# Nanobody substitutions against an Actinomycetes ABM domain-containing protein

The target is an ABM domain-containing protein from Actinomycetes.

Target sequence: MSVQIVRFRTSPEQATAVAEQIRAVFSAVRATAPQGMHYTALRETDQPVFTPILELSDGAENPLPSIPSAAAFRDWLPSRTGDYPVPRSCTIVGRYSA

Starting nanobody, numbered sequentially along the chain: EVQLVESGGGVVQPGRSLRLSCAASGFTFSSYIMHWVRQAPGKGLEWIGNIFGSGFTIYNPSLKSLVTISRDDSTNTLYLQMNSLRAEDTAIYYCARGDFWSWGHIEDLKYWGKGTLVTVSS

Predicted complex (target, then binder):
């Protein structure tokens, strides 16, 4: 299991457009139905700060590069962030699901 | 398997231009951000820049006026054009592929070529 997390901030004026593009990416991910993937994108409630979280099963290939809307969003995003996003690899230290 | 093979290095006189190539295989090249990095003798790694699948580029500000990165997705080839070469541009030049989000941090680059040596010497 691998986990990668990215955190980035947009201008308040761009936040709605960014959220809409993220929703479009998730629609394409659902239509593609990749295996071995858990994918979540968060926005902080009161700030234009977004946190995509990607979990892949061991041996699973990251499907996002092969999903056209995901690659397009990644390429569209650099002109709309105030910071240069830094992906971070994480280890799961705990998880609970009810 | 991901493979990256650089070529085009050699000895070149100061003031000349040189174009390096990187042949990529084992992945969908057009879907990944590709990077150039160099290492001068006795120095650390220096990130040169990247290029997105869309053709958008980000450069190390200290090198921006000296280099141009391009790609040809029909031949799975990444290019580095270097102009007005100086002795301090002597280095091993690497192409690298990061993950989906690897925009410019060397520590995020997972796959590297073996490098091609450029020597700028009279």
């Amino acid at each position: 299991m691998s986990v990668q997390i990215v955190r980035f901030r947009t201008s308040p004026e761009q936040a709605t457009a960014v959220a809409e593009q993220i929703r479009a990416v998730f629609s394409a991910v659902r239509a593609t139905a990749p295996q071995g993937m858990h994918y979540t994108a968060l926005r902080e409630t009161d700030q234009p700060v977004f946190t995509p979280i990607l979990e892949l099963s061991d041996g699973a290939e990251n499907p996002l590069p092969s999903i056209p809307s995901a690659a397009a969003f990644r390429d569209w995003l650099p002109s709309r962030t105030g910071d240069y996003p830094v992906p971070r690899s994480c280890t799961i230290v705990g998880r609970y699901s009810a | 398997e991901v493979q990256l093979v650089e070529s085009g290095g050699g000895v070149v006189q100061p003031g000349r231009s040189l174009r390096l190539s990187c042949a990529a295989s084992g992945f969908t090249f057009s879907s990944y951000i590709m990077h150039w990095v160099r290492q001068a003798p006795g120095k650390g790694l220096e990130w040169i820049g990247n290029i997105f699948g869309s053709g958008f580029t980000i450069y190390n500000p200290s090198l921006k006026s000296l280099v141009t990165i391009s790609r040809d997705d029909s031949t799975n080839t990444l290019y580095l054009q270097m102009n007005s070469l100086r002795a301090e541009d002597t280095a091993i030049y690497y192409c690298a592929r990061g993950d989906f989000w690897s925009w410019g941090h060397i520590e995020d680059l997972k796959y590297w070529g073996k490098g091609t040596l450029v020597t700028v010497s009279s």

Every binding outcome here, like every structure, comes from a computed prediction rather than a measurement.

## Ser31→Met and Ile33→Tyr

Predicted binding is sharply reduced by Ser31→Met with Ile33→Tyr in CDR1. In the parent sequence, Ser31 hydrogen-bonds to the backbone of target Pro65 and, through its own backbone, to target Arg74, which Ile33 also rests against. Both replacements are bulkier and may crowd this spot, but the variant has no reliable pose to confirm that.

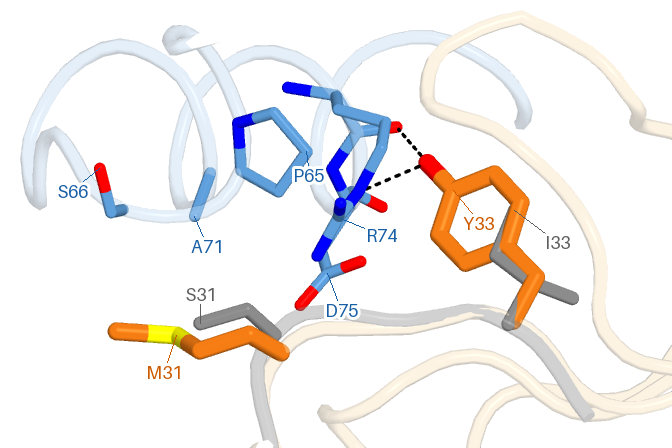
Ser31→Met and Ile33→Tyr near target Pro65 and Arg74, with old side chains gray, new ones orange and target residues blue. In every panel, a dashed line is a polar contact in that particular model; some don't hold up in repeat predictions, and the text doesn't count them.

## Phe100→Gln and Trp101→Ile

In CDR3, Phe100→Gln with Trp101→Ile greatly reduces predicted binding. The binder's Phe100 normally covers target Leu64, Pro65, Ala70, Ala71 and Arg74, while its Trp101 reaches target Val6, Arg74, Leu77 and Pro87. The variant cannot be placed with confidence. A polar amide and a smaller branched side chain probably cover these mostly nonpolar patches less well than two aromatic side chains.

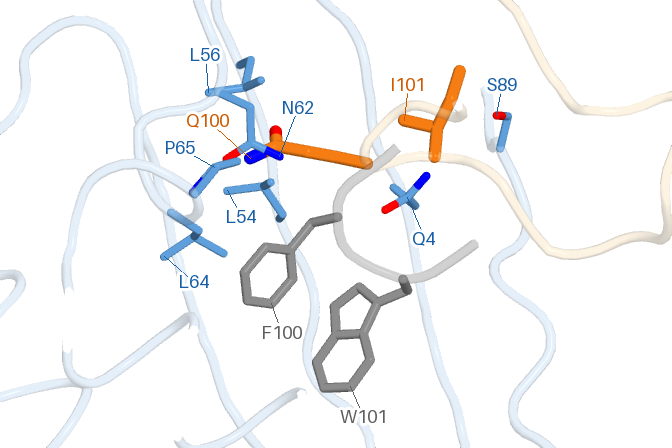
Phe100→Gln and Trp101→Ile laid onto the parent's pose, near target Asn62, Leu64 and Pro65.

## Tyr32→Phe and Phe100→Tyr

Tyr32→Phe with Phe100→Tyr improves predicted binding, and this variant becomes the parent sequence. In CDR1, Phe32 still lies against target Pro65, so that contact needs no hydroxyl. In CDR3, Tyr100 keeps most of the old ring's packing, gives up target Ala71 and adds a hydrogen bond to the backbone of target Ala70.

The binder's Phe52 also picks up target Arg74, while its Trp101 trades that residue for target Pro52 and Pro85. The new hydrogen bond is a plausible source of the gain, though neither substitution is tested alone.

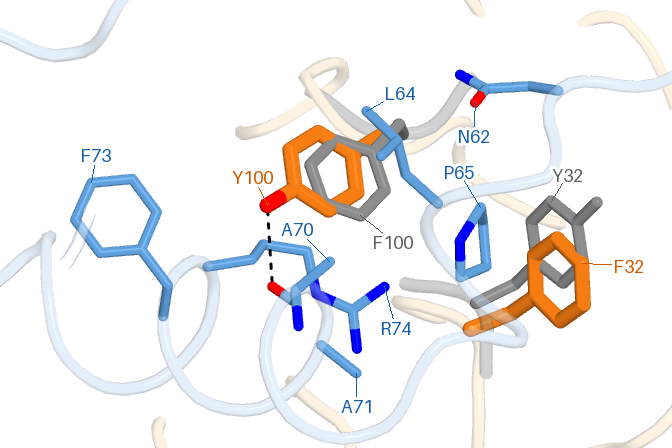
Phe100→Tyr and Tyr32→Phe with target Leu64, Pro65, Ala70 and Arg74.

## Phe32→Arg and Ser54→Gly

With Phe32→Arg and Ser54→Gly, predicted binding is much reduced. The parent's Phe32 touches target Pro65, and its Ser54 in CDR2 both packs against target Asp75 and makes a backbone hydrogen bond to it. Arginine brings charge to a nonpolar contact, while glycine keeps a backbone but may loosen the loop. Without a dependable pose, either could be responsible.

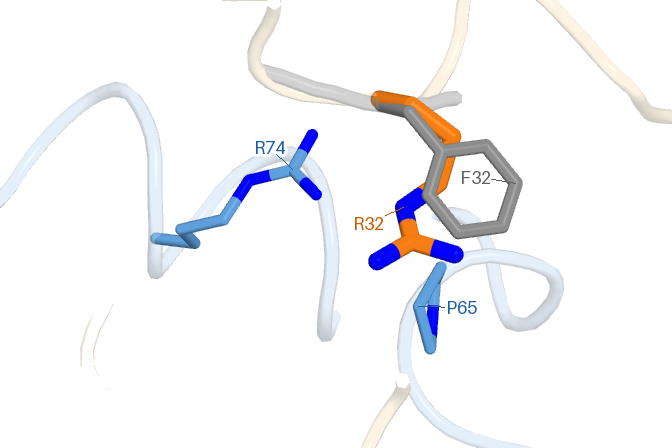
Phe32→Arg superimposed on the parent's pose, beside target Pro65 and Arg74.

## Ser54→Asn and Trp101→Asn

Combining Ser54→Asn with Trp101→Asn severely reduces predicted binding, and the placement becomes uncertain. In the parent sequence, Trp101 spans target Val6, Phe8, Pro52, Leu77, Pro85 and Pro87. Asparagine seems too small and polar for that hydrophobic surface, although the binder's Asn54 could also disturb the contact with target Asp75.

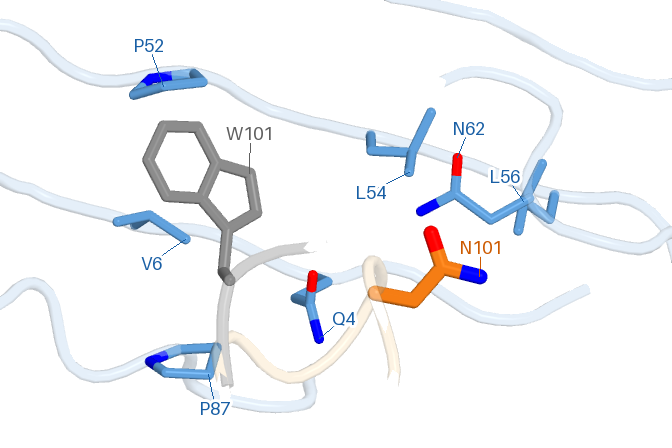
Trp101→Asn laid onto the parent's pose, near target Val6, Pro52 and Pro87.

## Phe52→Trp and Phe56→Tyr

A large reduction in predicted binding follows Phe52→Trp and Phe56→Tyr in CDR2. The parent's Phe52 lies along a target helix at Arg74, Asp75 and Pro78, and its Phe56 also meets that proline. Both replacements remain aromatic, yet no trustworthy pose emerges, which suggests that size or shape matters here.

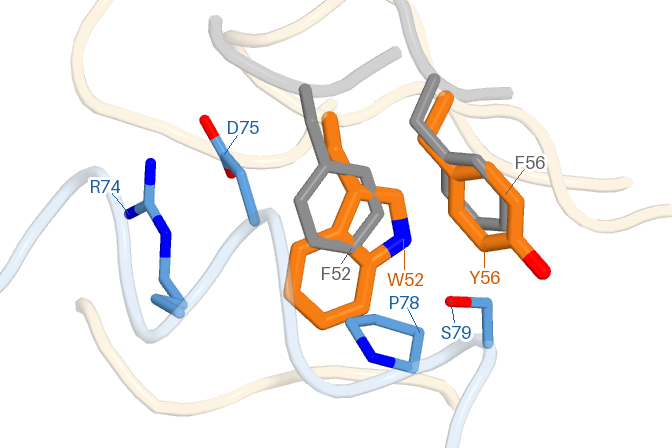
Phe52→Trp and Phe56→Tyr beside target Arg74, Asp75, Pro78 and Ser79.

## Tyr100→Phe and Trp103→Tyr

Predicted binding is reduced when Tyr100→Phe accompanies Trp103→Tyr in CDR3. The binder's Phe100 regains target Ala71 but cannot hydrogen-bond to the backbone of target Ala70. Its Tyr103 keeps tryptophan's contacts with target Pro78, Tyr84 and Pro85, loses Leu77, and hydrogen-bonds to the backbone of target Arg74.

In CDR2, Ser54 lets go of target Asp75 and Phe52 of target Arg74. The losses may outweigh the new bond, but the result cannot be assigned to one substitution.

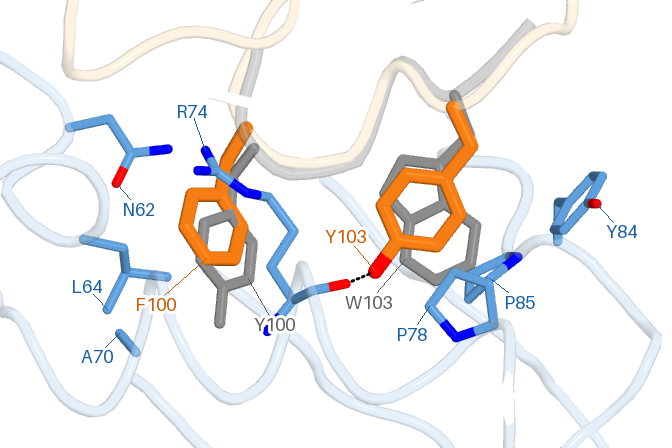
Tyr100→Phe and Trp103→Tyr with target Ala70, Arg74, Pro78 and Tyr84.

## Phe52→Trp and Tyr100→Phe

The variant carrying Phe52→Trp and Tyr100→Phe shows strongly reduced predicted binding and no reliable pose. It removes the hydroxyl near target Ala70 and enlarges the ring facing target Asp75 and Pro78. Each substitution has already appeared in a weaker predicted binder, so both are suspect.

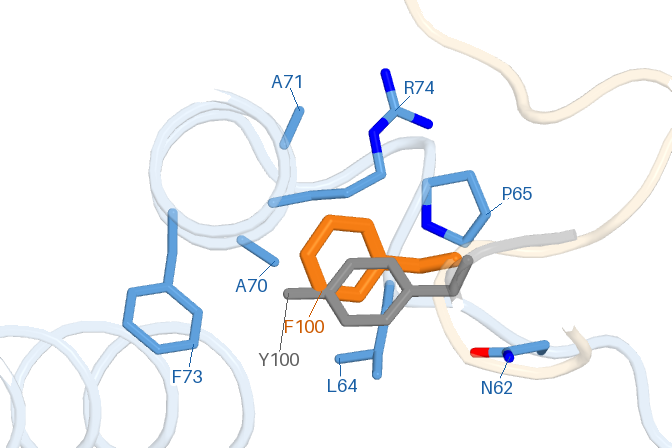
Tyr100→Phe among target Leu64, Pro65, Ala70 and Arg74.

## Phe52→Leu and Phe56→Ile

Together, Phe52→Leu and Phe56→Ile reduce predicted binding by a wide margin. Both CDR2 rings that rest on target Pro78 become smaller aliphatic groups. Shrinking both at once may leave too little packing there in this parent sequence, but the pose is too uncertain to tell, and neither change is judged alone.

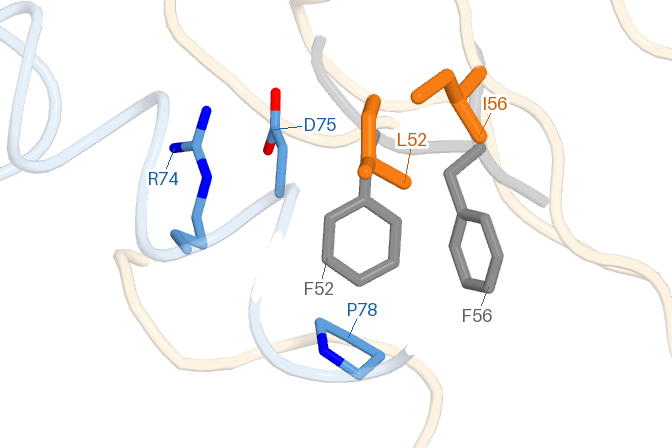
Phe52→Leu and Phe56→Ile near target Arg74, Asp75 and Pro78.

## Phe52→Arg and Ser54→Asn

Predicted binding is heavily reduced with Phe52→Arg and Ser54→Asn. Both original binder residues touch target Asp75. An arginine could in principle pair with that acid, but it would also sit near the positive charge of target Arg74. No credible pose is available to show which effect dominates, or what the asparagine does.

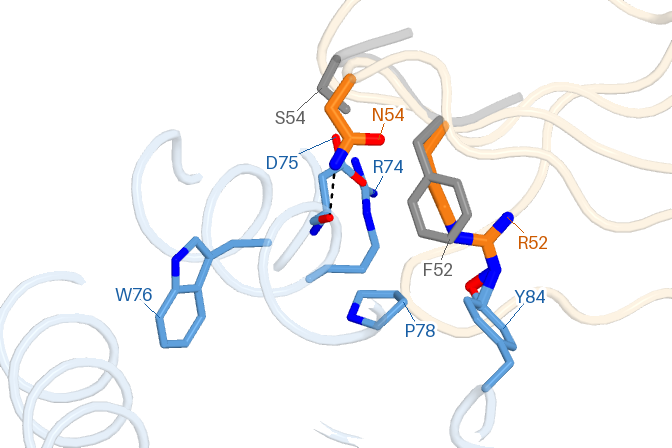
Phe52→Arg and Ser54→Asn with target Arg74, Asp75 and Pro78.

## Phe52→Ile and Ser54→Gly

Phe52→Ile paired with Ser54→Gly leaves predicted binding greatly reduced, with no settled placement. Isoleucine branches close to the backbone and may fit the target helix poorly, while glycine may destabilize the turn that holds target Asp75. Every variant that replaces the binder's Ser54 fares badly, though always alongside another substitution.

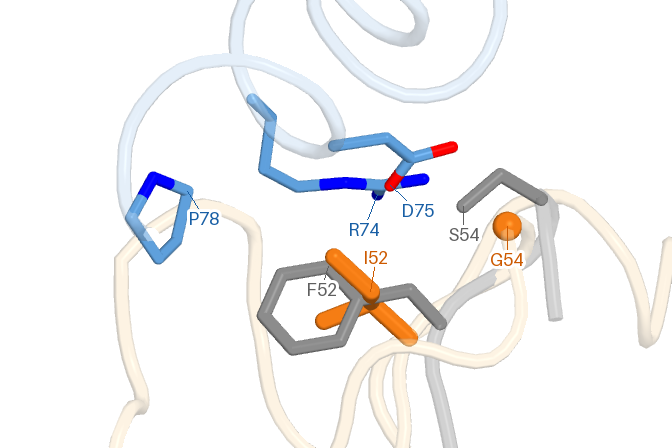
Phe52→Ile and Ser54→Gly beside target Arg74, Asp75 and Pro78.

## Phe52→Leu and Trp103→Tyr

Predicted binding is improved by Phe52→Leu with Trp103→Tyr, and both enter the parent sequence. The binder's Leu52 touches only target Asp75, and its Phe56 leaves target Pro78. Meanwhile its Tyr103 packs against target Arg74, Pro78, Tyr84 and Pro85 and hydrogen-bonds to that arginine's backbone. Asp99 in CDR3 gains a hydrogen bond and packing with target Asn62.

Each substitution appears earlier in an unfavorable pair, so context matters. One reading is that Tyr103 covers the part of the helix that Leu52 vacates, this time with the binder's Tyr100 still in place.

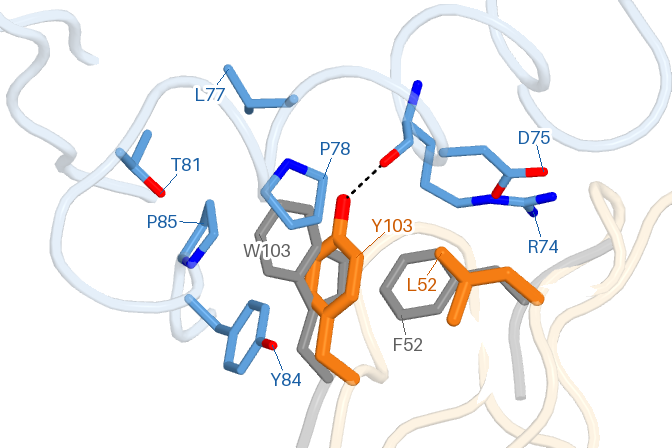
Trp103→Tyr and Phe52→Leu with target Arg74, Asp75, Pro78 and Tyr84.

## Leu52→Phe and Asp99→Ser

Leu52→Phe plus Asp99→Ser sharply reduces predicted binding and gives no dependable pose. A larger ring returns beside target Asp75, and serine may be too short to replace the binder's Asp99 against target Asn62. An earlier variant holds a pose with both Phe52 and Tyr103, which casts some suspicion on the serine without isolating it.

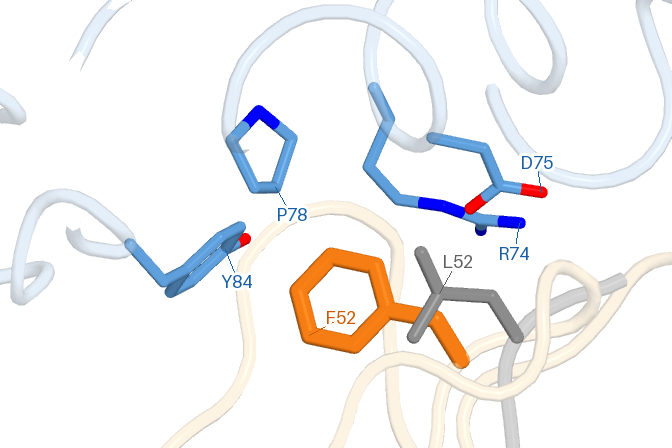
Leu52→Phe near target Arg74, Asp75, Pro78 and Tyr84.

## Tyr103→Phe and Asp108→Gly

With Tyr103→Phe and Asp108→Gly in CDR3, predicted binding is reduced. The binder's Phe103 keeps the same packing partners but lacks the hydroxyl to bond with the backbone of target Arg74, and its Gly108 loses aspartate's contact with target Pro87. Either loss could matter. Target Glu61 gains a salt bridge from binder Arg97 and a hydrogen bond from binder Tyr111, apparently too little to compensate.

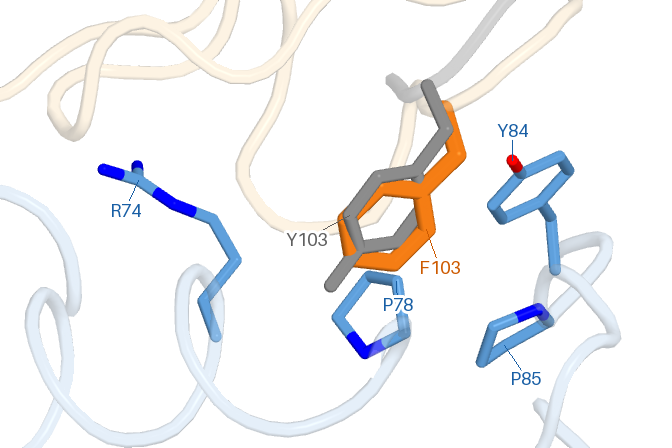
Tyr103→Phe against target Arg74, Pro78, Tyr84 and Pro85.

## Phe56→Arg and Ile58→Lys

The CDR2 pair Phe56→Arg and Ile58→Lys improves predicted binding and is carried forward. The parent's Phe56 has no stable contact, and Arg56 only grazes target Asp75 and Ser79. The binder's Lys58 lies against target Tyr84 as isoleucine does, and its Asn50 gains a hydrogen bond to that tyrosine.

Lysine's long carbon chain can preserve packing, and arginine may benefit from the nearby acid. These modest contact changes explain the gain only in part.

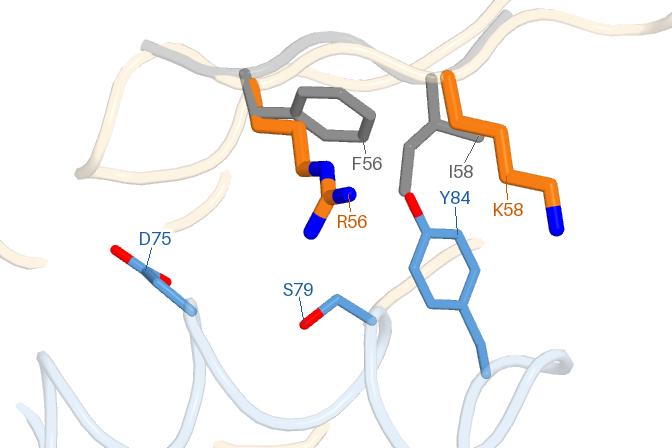
Ile58→Lys and Phe56→Arg with target Asp75, Ser79 and Tyr84.

## Gly104→Tyr and Ile106→Thr

Gly104→Tyr with Ile106→Thr reduces predicted binding. Neither CDR3 position holds a steady contact in the parent sequence, and Thr106 makes none either. The binder's Tyr104 reaches target Tyr84 and Val86, but its Asn50 and His105 lose their respective contacts with those residues, and its Asp99 stops packing against target Asn62. The added ring may displace more useful interactions than it supplies.

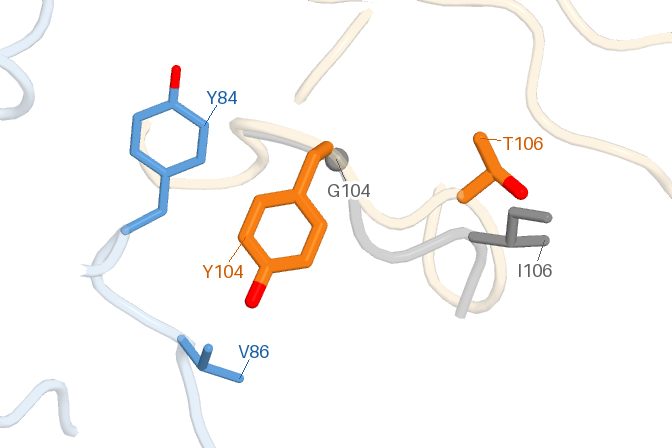
Gly104→Tyr and Ile106→Thr near target Tyr84 and Val86.

## The final design and what the predictions favor

The best design is the Phe56→Arg and Ile58→Lys variant, which also carries Tyr32→Phe, Phe52→Leu, Phe100→Tyr and Trp103→Tyr. Its predicted binding is greatly improved over the start, and its modelled interface is moderately confident.

Final sequence: EVQLVESGGGVVQPGRSLRLSCAASGFTFSSFIMHWVRQAPGKGLEWIGNILGSGRTKYNPSLKSLVTISRDDSTNTLYLQMNSLRAEDTAIYYCARGDYWSYGHIEDLKYWGKGTLVTVSS

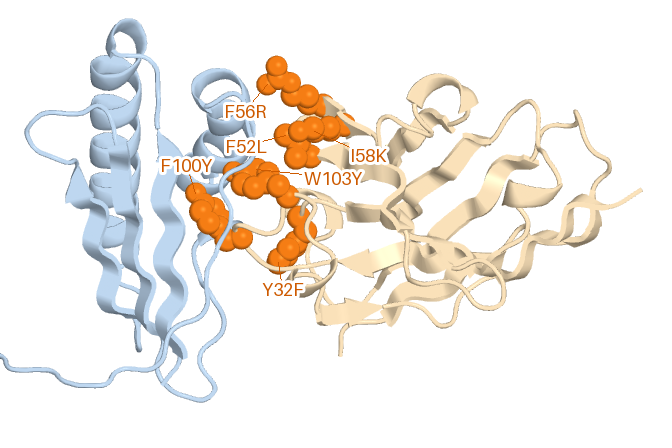
The whole final complex, with the target pale blue, the binder pale orange and side chains that differ from the start as orange spheres.

The predictions favor an aromatic CDR3 core. The binder's Trp101 covers the hydrophobic surface around target Val6, Leu77 and Pro87, while its Tyr100 and Tyr103 combine ring packing with hydrogen bonds to the target backbone at Ala70 and Arg74.

Around that core, they favor binder Ser31, Phe32 and Ile33 against target Pro65 and Arg74, and a compact Leu52, Gly53 and Ser54 turn against target Asp75. At the edge, polar or charged residues suit the binder: Asn50 and Lys58 at target Tyr84, Arg56 near target Asp75, Asp99 at target Asn62, and His105 and Asp108 at target Val86 and Pro87.

On the binder, the predictions argue against shrinking Trp101, removing either core tyrosine's hydroxyl, replacing Ser54 or Asp99, charging position 32, or adding bulk at 31, 33, 52 or 104. Because every substitution comes with a partner, these preferences are inferences that may shift with the surrounding sequence.